# Shaping an antibody against a barnase inhibitor

The target is a barnase inhibitor from Mycobacteriales: MNKSVAVDLGGMSTTAQLHAALSAVFGFPHFYGGNYPALVDCWSSLRYPDDQMSELVLDSLEDCVELRVAGAGSCSEDVLHTLLSAVTAVNHRAKLNGLDDVILVELTDSR

The starting binder is an antibody Fv: VH: QVQLVQSGAEVKKPGASVKVSCKASGYTSDTDFVHWVRQAPGQGLEWMGYIVPFNPFTKYNEKFKGKATMTSDTSASTAYMELSSLRSDDTAVYYCARERPGKPGLQYWGQGTTVTVSS VL: DIVMTQSPSTLSASVGDRVTITCKASQSIGTGLAWYQQKPGKAPKLLISDVSTLASGVPSRFSGSGSGTEFTLTISSLQPDDFATYFCQQNLFNRLTFGQGTKLEIK

In silico complex, binder last:
Amino acid sequence: MNKSVAVDLGGMSTTAQLHAALSAVFGFPHFYGGNYPALVDCWSSLRYPDDQMSELVLDSLEDCVELRVAGAGSCSEDVLHTLLSAVTAVNHRAKLNGLDDVILVELTDSR
Amino acid sequence: QVQLVQSGAEVKKPGASVKVSCKASGYTSDTDFVHWVRQAPGQGLEWMGYIVPFNPFTKYNEKFKGKATMTSDTSASTAYMELSSLRSDDTAVYYCARERPGKPGLQYWGQGTTVTVSS
Amino acid sequence: DIVMTQSPSTLSASVGDRVTITCKASQSIGTGLAWYQQKPGKAPKLLISDVSTLASGVPSRFSGSGSGTEFTLTISSLQPDDFATYFCQQNLFNRLTFGQGTKLEIK
């Protein structure tokens, strides 16, 4: 079953704030340092619970996260770029393995 | 470095509420984890949850959902934890503790706030 | 929930002794383990994070080891200042669970 996740980027001015929010929402591991490669690694393991890279996990290789993103119009460009680039990187890895996208982004109208 | 100073001891009657504060000084970030931990008399440590002040984002131990409410005031560098509908078994010392992302471990602790619930 | 079980509950020892406290997790926690020291009337103090990394200012007679589900805290030569209660704590996903504690007493 797909998992629905919400994150509000509103007012974020640093990527550190983005990483803290995603770490809290997904339950990333204690060693999560809040950087782009770590985010891509943690999200790439969502379908692989034995990797222990997040508390939130997907039940099967066919399941995805539906990521509802608010506040994209009122965060810094670095924050939005980091988020969307990580989604793209994670989904690209899944595609190279013959799988559907791991993360589906829905931008909501809350600037 | 970082100091956490909590509000003073409280004596409350059953059914009342209490709000404990935890003020940070020194170098801190609104992306830190502020954990709340309780210790009943003669008992061990029990994690209640955390708040990340920026968002804020909260996570609760299921045992304390509906009992505890964690909030923060980023402009005052202060976290709060409120307990509602107090009972005698809520008598405990309540600690705040601060953990930085990527530096695991509760490195900074408040001095604790004793809450006593008696008729 | 991940349950952390410490043993022994109470340990009597003399100054100079080598002591070992163990902590068992109900499931694998990888390296997400910390140790704390608490003296009466005081807040806990972080001793060790990530199984074996000493916190700043912690004497080198303290050491940690283990992986997966079984972990140990060792004090190589017990000092008078070390008589306290010790807690292990799992932190795999920032949802913490503490062990029940081990009281280290003077023999």

Numbering runs sequentially along each chain, without an antibody scheme. The site combines a target helix, bearing Ala20 and Ala24, with loops carrying His30, Tyr32, Gln52 and Glu55. The heavy chain covers the helix and reaches Tyr32, while the light chain lies mainly against the loops. Every structure and outcome here is computed rather than measured.

Each round tests a substitution on the incumbent, the best design so far.

## Round 1: heavy-chain G102L

Is G102L, in CDR-H3, predicted to bind more strongly or more weakly than the start? Far more weakly.

Heavy-chain Gly102 makes a backbone-to-backbone hydrogen bond with target Tyr32. The variant cannot be placed reliably on the target, so its contacts are unknown. Such a close approach may need glycine's small size or flexibility. Glycine stays.

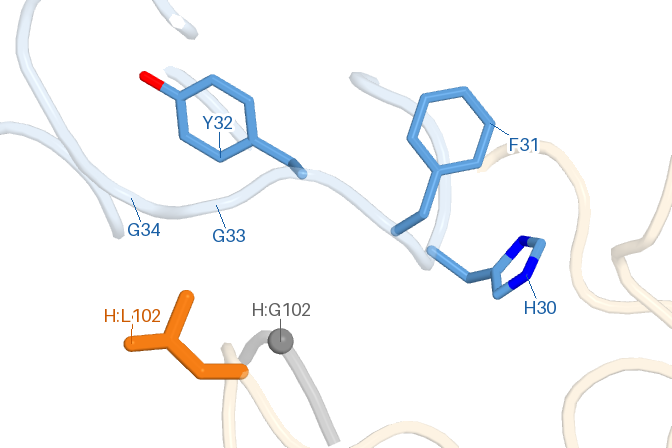
Heavy-chain G102L near target His30 to Gly34, with the old side chain gray, the new one orange and the target's residues blue. Dashes in these pictures mark polar contacts in a single prediction; the discussion ignores those that don't recur across predictions.

## Round 2: heavy-chain P101M

Which way does predicted binding move with P101M, next door? Upward, and the variant becomes the incumbent.

Heavy-chain Pro101 only grazes target Tyr32, whereas methionine rests against His19, Tyr32 and Gly34. Its long, flexible side chain probably fills space between helix and loop that proline cannot reach.

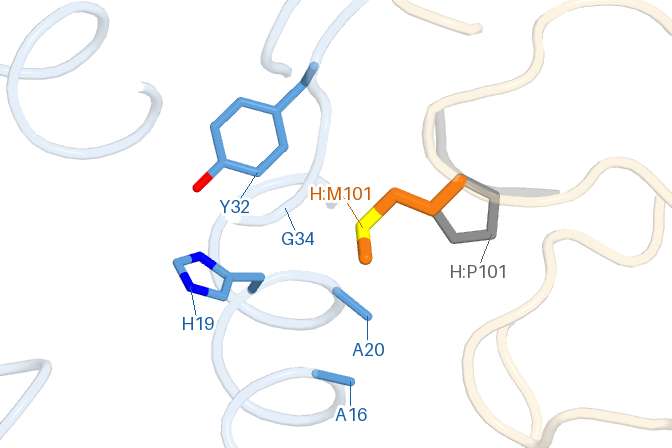
Heavy-chain P101M with target His19, Tyr32 and Gly34.

## Round 3: heavy-chain V52L

Is V52L, in CDR-H2, predicted to be the better binder? Yes, and it is carried forward.

Valine hardly reaches target Ala20, while the longer leucine settles against it, as heavy-chain Phe54 now does too. Better nonpolar cover of the helix seems to outweigh a lost hydrogen bond from heavy-chain Lys59 to the backbone of target Ala24.

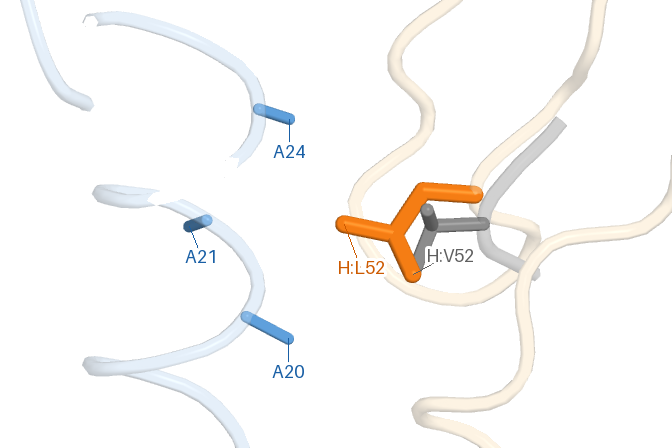
Heavy-chain V52L with target Ala20, Ala21 and Ala24.

## Round 4: heavy-chain L52I

Does L52I gain or lose affinity against the new incumbent? Neither: predicted affinity is about the same, and leucine stays.

Isoleucine, branching nearer the backbone, merely brushes target Ala20 and Ala24, and heavy-chain Phe57 loses its packing against target Val25. Heavy-chain Lys59 regains its hydrogen bond, which may compensate.

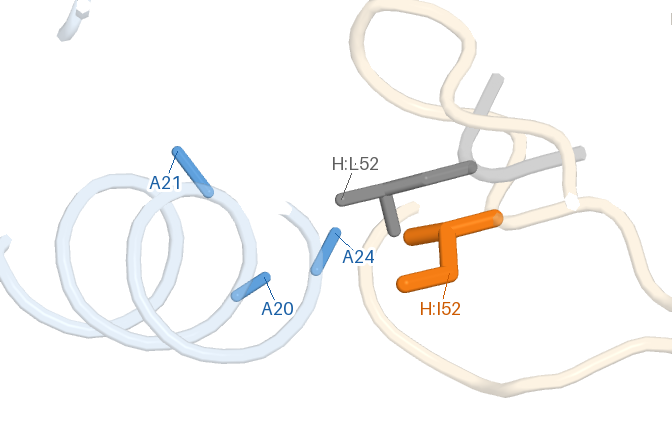
Heavy-chain L52I with target Ala20, Ala21 and Ala24.

## Round 5: heavy-chain Y50F

Say we put Y50F into CDR-H2: gain, loss or no real change? A large predicted gain, giving a new incumbent.

Tyrosine scarcely meets target Ala24, but phenylalanine packs against it. Heavy-chain Phe33 also closes onto target Ala20 and Ala24, and heavy-chain Leu52 onto Ala21. Packing is lost between heavy-chain Phe54 and target Ala20, and between light-chain Asn91 and target His30. Removing the hydroxyl plausibly lets the nonpolar cluster sit closer to the alanines, whose methyl groups offer no hydrogen-bond partner.

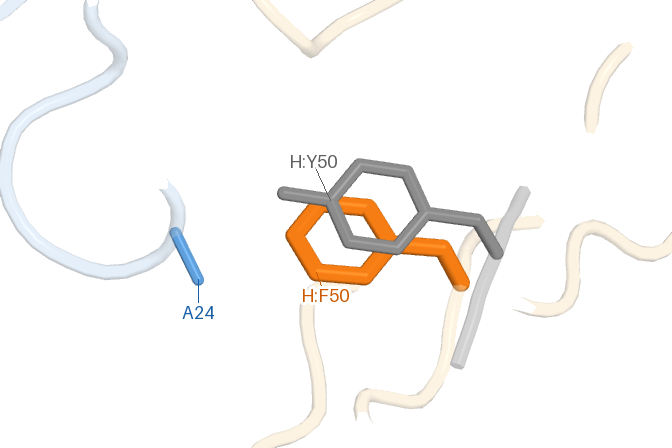
Heavy-chain Y50F with target Ala24.

## Round 6: light-chain G32Y

Which better describes G32Y, in CDR-L1: a stronger binder or a weaker one? A weaker one, by prediction, so glycine stays.

The glycine backbone hydrogen-bonds to target His30, while tyrosine leans on Phe31 instead. Target His30 also loses hydrogen bonds from light-chain Thr31 and Asp50 and packing from heavy-chain Pro104. The bulky ring appears to disrupt this network more than new contacts from heavy-chain Glu99 can repair.

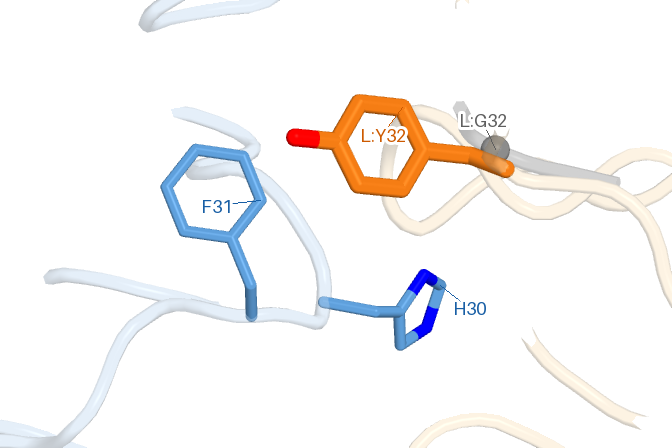
Light-chain G32Y with target His30 and Phe31.

## Round 7: light-chain T31Y

In which direction does the neighbouring T31Y shift predicted binding? In neither, and the incumbent stands.

Threonine's hydrogen bond to target His30 gives way to tyrosine packing against His30 and Phe31, apparently an even trade.

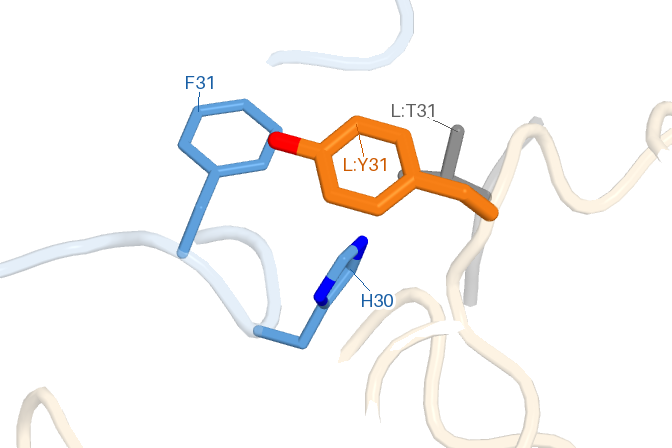
Light-chain T31Y with target His30 and Phe31.

## Round 8: light-chain L92S

Is L92S, in CDR-L3, predicted to bind better? No, worse.

Light-chain Leu92 pairs its backbone with that of target His30 and lies against Gln52. Serine keeps no stable contact, and the backbone hydrogen bond from light-chain Ser28 to target Gln52 goes too, along with some heavy-chain contact with the helix. Leucine's bulk may help hold the loop in place, and it is retained.

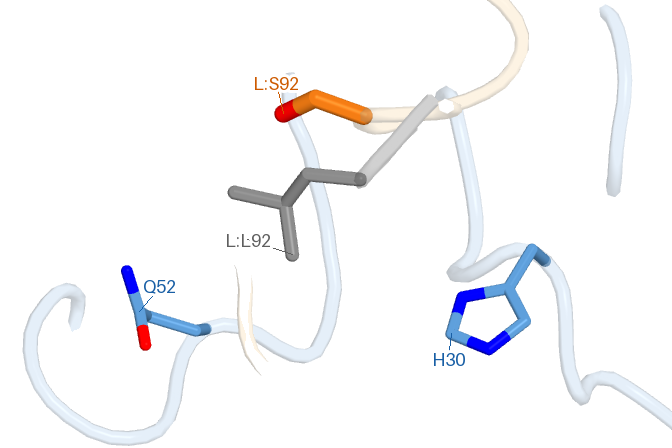
Light-chain L92S with target His30 and Gln52.

## Round 9: light-chain L92V

Does L92V gain or lose affinity? It loses predicted affinity and is set aside.

Valine only skims target Phe28, Pro29 and His30, without leucine's backbone bond or its contact with Gln52. Light-chain Phe93 also slips off target Pro29. Being nonpolar seems insufficient here, so length and branching probably matter.

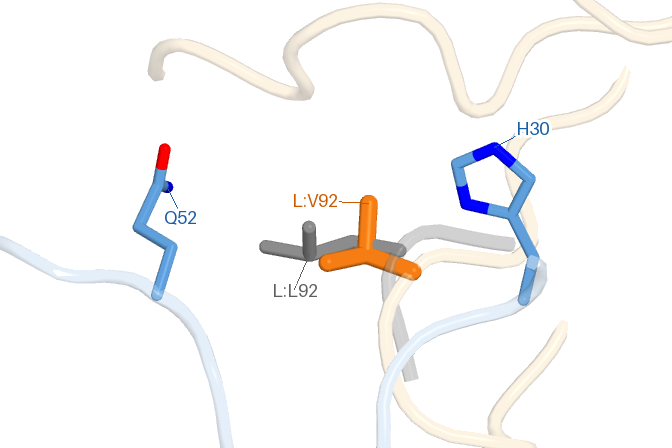
Light-chain L92V with target His30 and Gln52.

## Round 10: light-chain L92K

Suppose we make L92K: gain, loss or no real change? A predicted loss, so leucine remains.

Lysine preserves leucine's contacts and adds a hydrogen bond to target Gln52, so its own contacts do not explain the result. Nearby, light-chain Ser28 and Gly32 lose backbone bonds to the target, though light-chain Thr31 gains one. Serine, valine and lysine each disturb CDR-L1 contacts, suggesting that leucine's shape supports that neighbouring loop.

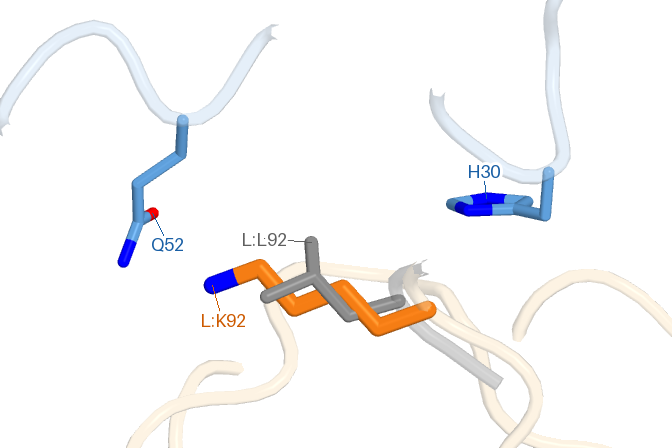
Light-chain L92K with target His30 and Gln52.

## Round 11: light-chain R95A

Is R95A, also in CDR-L3, a stronger or a weaker binder? Neither: it is predicted to bind equivalently, and arginine stays.

Alanine gives up the salt bridge and packing with target Glu55. Heavy-chain Lys59 loses its bond to target Ala24, present in the incumbent, but still pairs with Glu55, which may make the arginine dispensable.

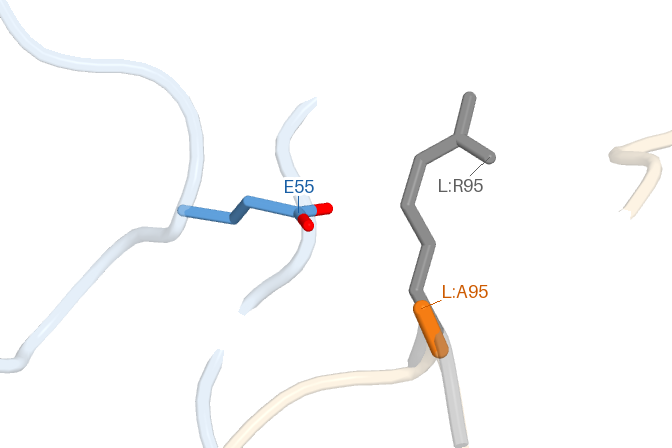
Light-chain R95A with target Glu55.

## Round 12: heavy-chain M101L

Where does M101L, in CDR-H3, send predicted binding? It stays about level, and methionine is kept.

In the incumbent, methionine contacts target His19, Ala20, Tyr32 and Gly34. Leucine holds only His19 and Ala20, suggesting that reaching the helix is what sets both apart from proline.

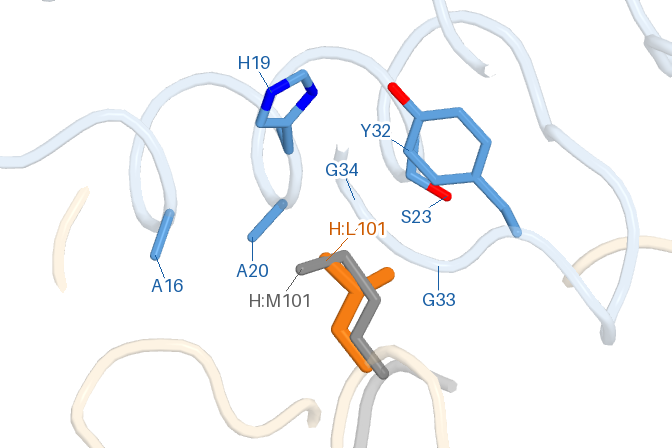
Heavy-chain M101L with target His19, Ala20, Tyr32 and Gly34.

## Round 13: light-chain N91Q

Is N91Q, in CDR-L3, predicted to be the better binder? No, comparable, so it is not adopted.

The longer glutamine turns a glancing contact with target His30 into packing. That histidine is already well surrounded, so more contact may add little.

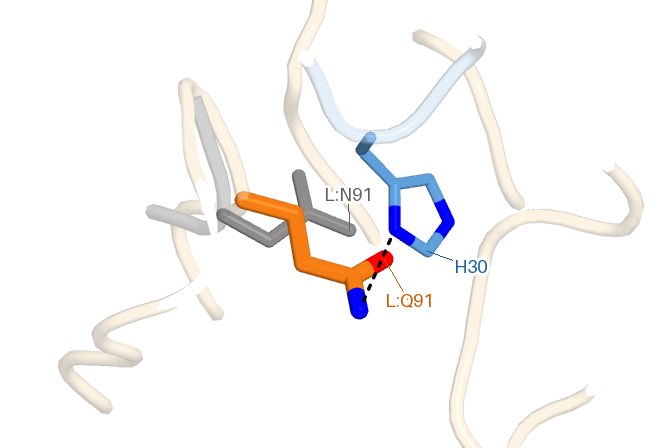
Light-chain N91Q with target His30.

## Round 14: light-chain T31N

Does T31N, in CDR-L1, gain or lose affinity? Predicted affinity is conserved, and threonine remains.

Asparagine drops threonine's hydrogen bond and only grazes target His30, while light-chain Gly32 loses its backbone bond to the same residue. The remaining partners of the histidine apparently suffice.

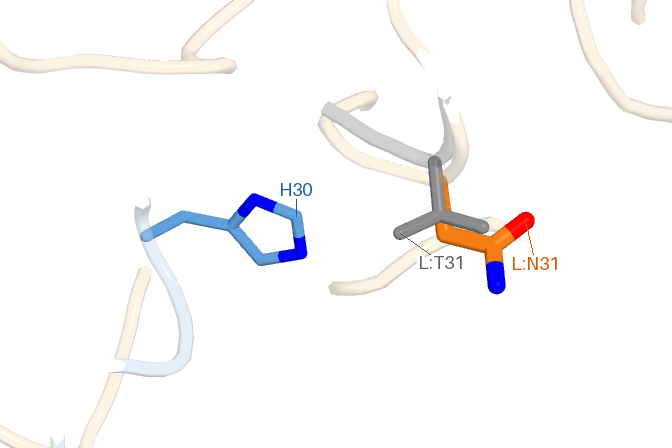
Light-chain T31N with target His30.

## Round 15: light-chain D50Q

Say we build D50Q into CDR-L2: gain, loss or no real change? No real change is predicted, and aspartate stays.

Glutamine replaces a hydrogen bond to target His30 with packing, and light-chain Phe93 loses its hold on target Pro29. A negative charge seems unnecessary here.

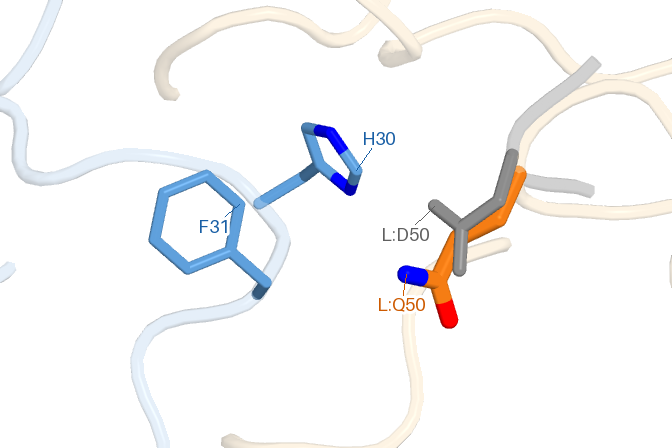
Light-chain D50Q with target His30 and Phe31.

## Round 16: light-chain R95K

Does R95K make a stronger binder or a weaker one? Neither, by prediction, so the incumbent holds.

Lysine reproduces arginine's packing and salt bridge with target Glu55. Since alanine also serves, the preserved charge is unlikely to be the reason.

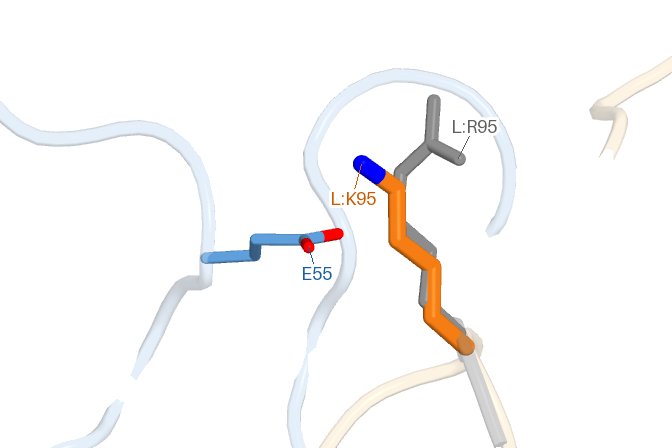
Light-chain R95K with target Glu55.

## Round 17: light-chain F93R

Which way does predicted binding go with F93R, in CDR-L3? Sharply downward, and phenylalanine is kept.

Its ring nestles among target Gly27, Pro29, Gln52, Ser54 and Glu55. Arginine holds only Ser54 and Glu55, adding a hydrogen bond to the Ser54 backbone. Heavy-chain Phe33 and Lys59 and light-chain Gly32 lose contacts too. A flexible, charged side chain probably fits this hollow poorly, loosening both chains.

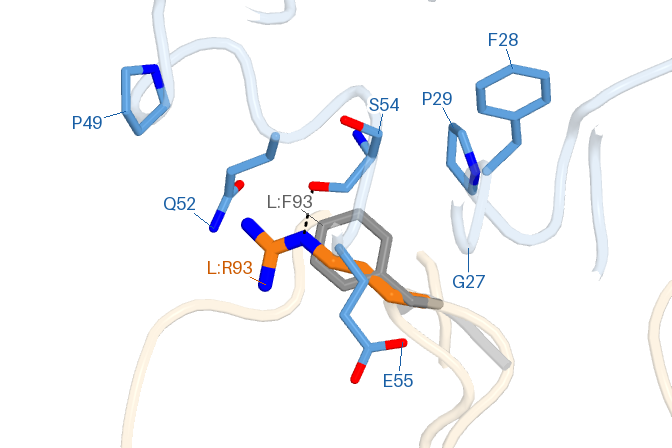
Light-chain F93R with target Gly27, Pro29, Gln52, Ser54 and Glu55.

## What this target wants

The best design carries heavy-chain Y50F, V52L and P101M and is predicted to bind far better than the start: VH: QVQLVQSGAEVKKPGASVKVSCKASGYTSDTDFVHWVRQAPGQGLEWMGFILPFNPFTKYNEKFKGKATMTSDTSASTAYMELSSLRSDDTAVYYCARERMGKPGLQYWGQGTTVTVSS VL: DIVMTQSPSTLSASVGDRVTITCKASQSIGTGLAWYQQKPGKAPKLLISDVSTLASGVPSRFSGSGSGTEFTLTISSLQPDDFATYFCQQNLFNRLTFGQGTKLEIK

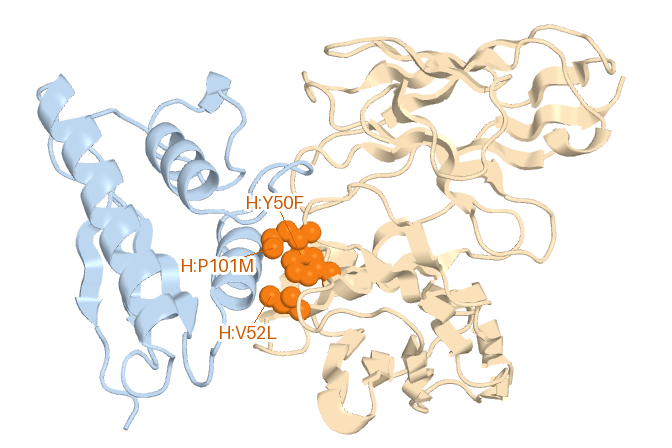
The final complex, with the target pale blue, the binder pale orange and heavy-chain Y50F, V52L and P101M as orange spheres.

Over the target's alanine-rich helix, the predictions favor nonpolar heavy-chain side chains with enough reach: phenylalanine rather than tyrosine at 50, leucine or isoleucine at 52, and methionine or leucine at 101. Against the target's loops, they favor light-chain Leu92 and aromatic Phe93.

They also favor glycine at heavy-chain 102 and light-chain 32, where the binder's backbone bonds to the target. The changes to avoid are bulk at those glycines, shorter or charged replacements at light-chain 92, and arginine at light-chain 93. Light-chain positions 31, 50, 91 and 95 tolerate the single substitutions tried, so a hydrogen bond or salt bridge in a model need not be one that predicted binding depends on.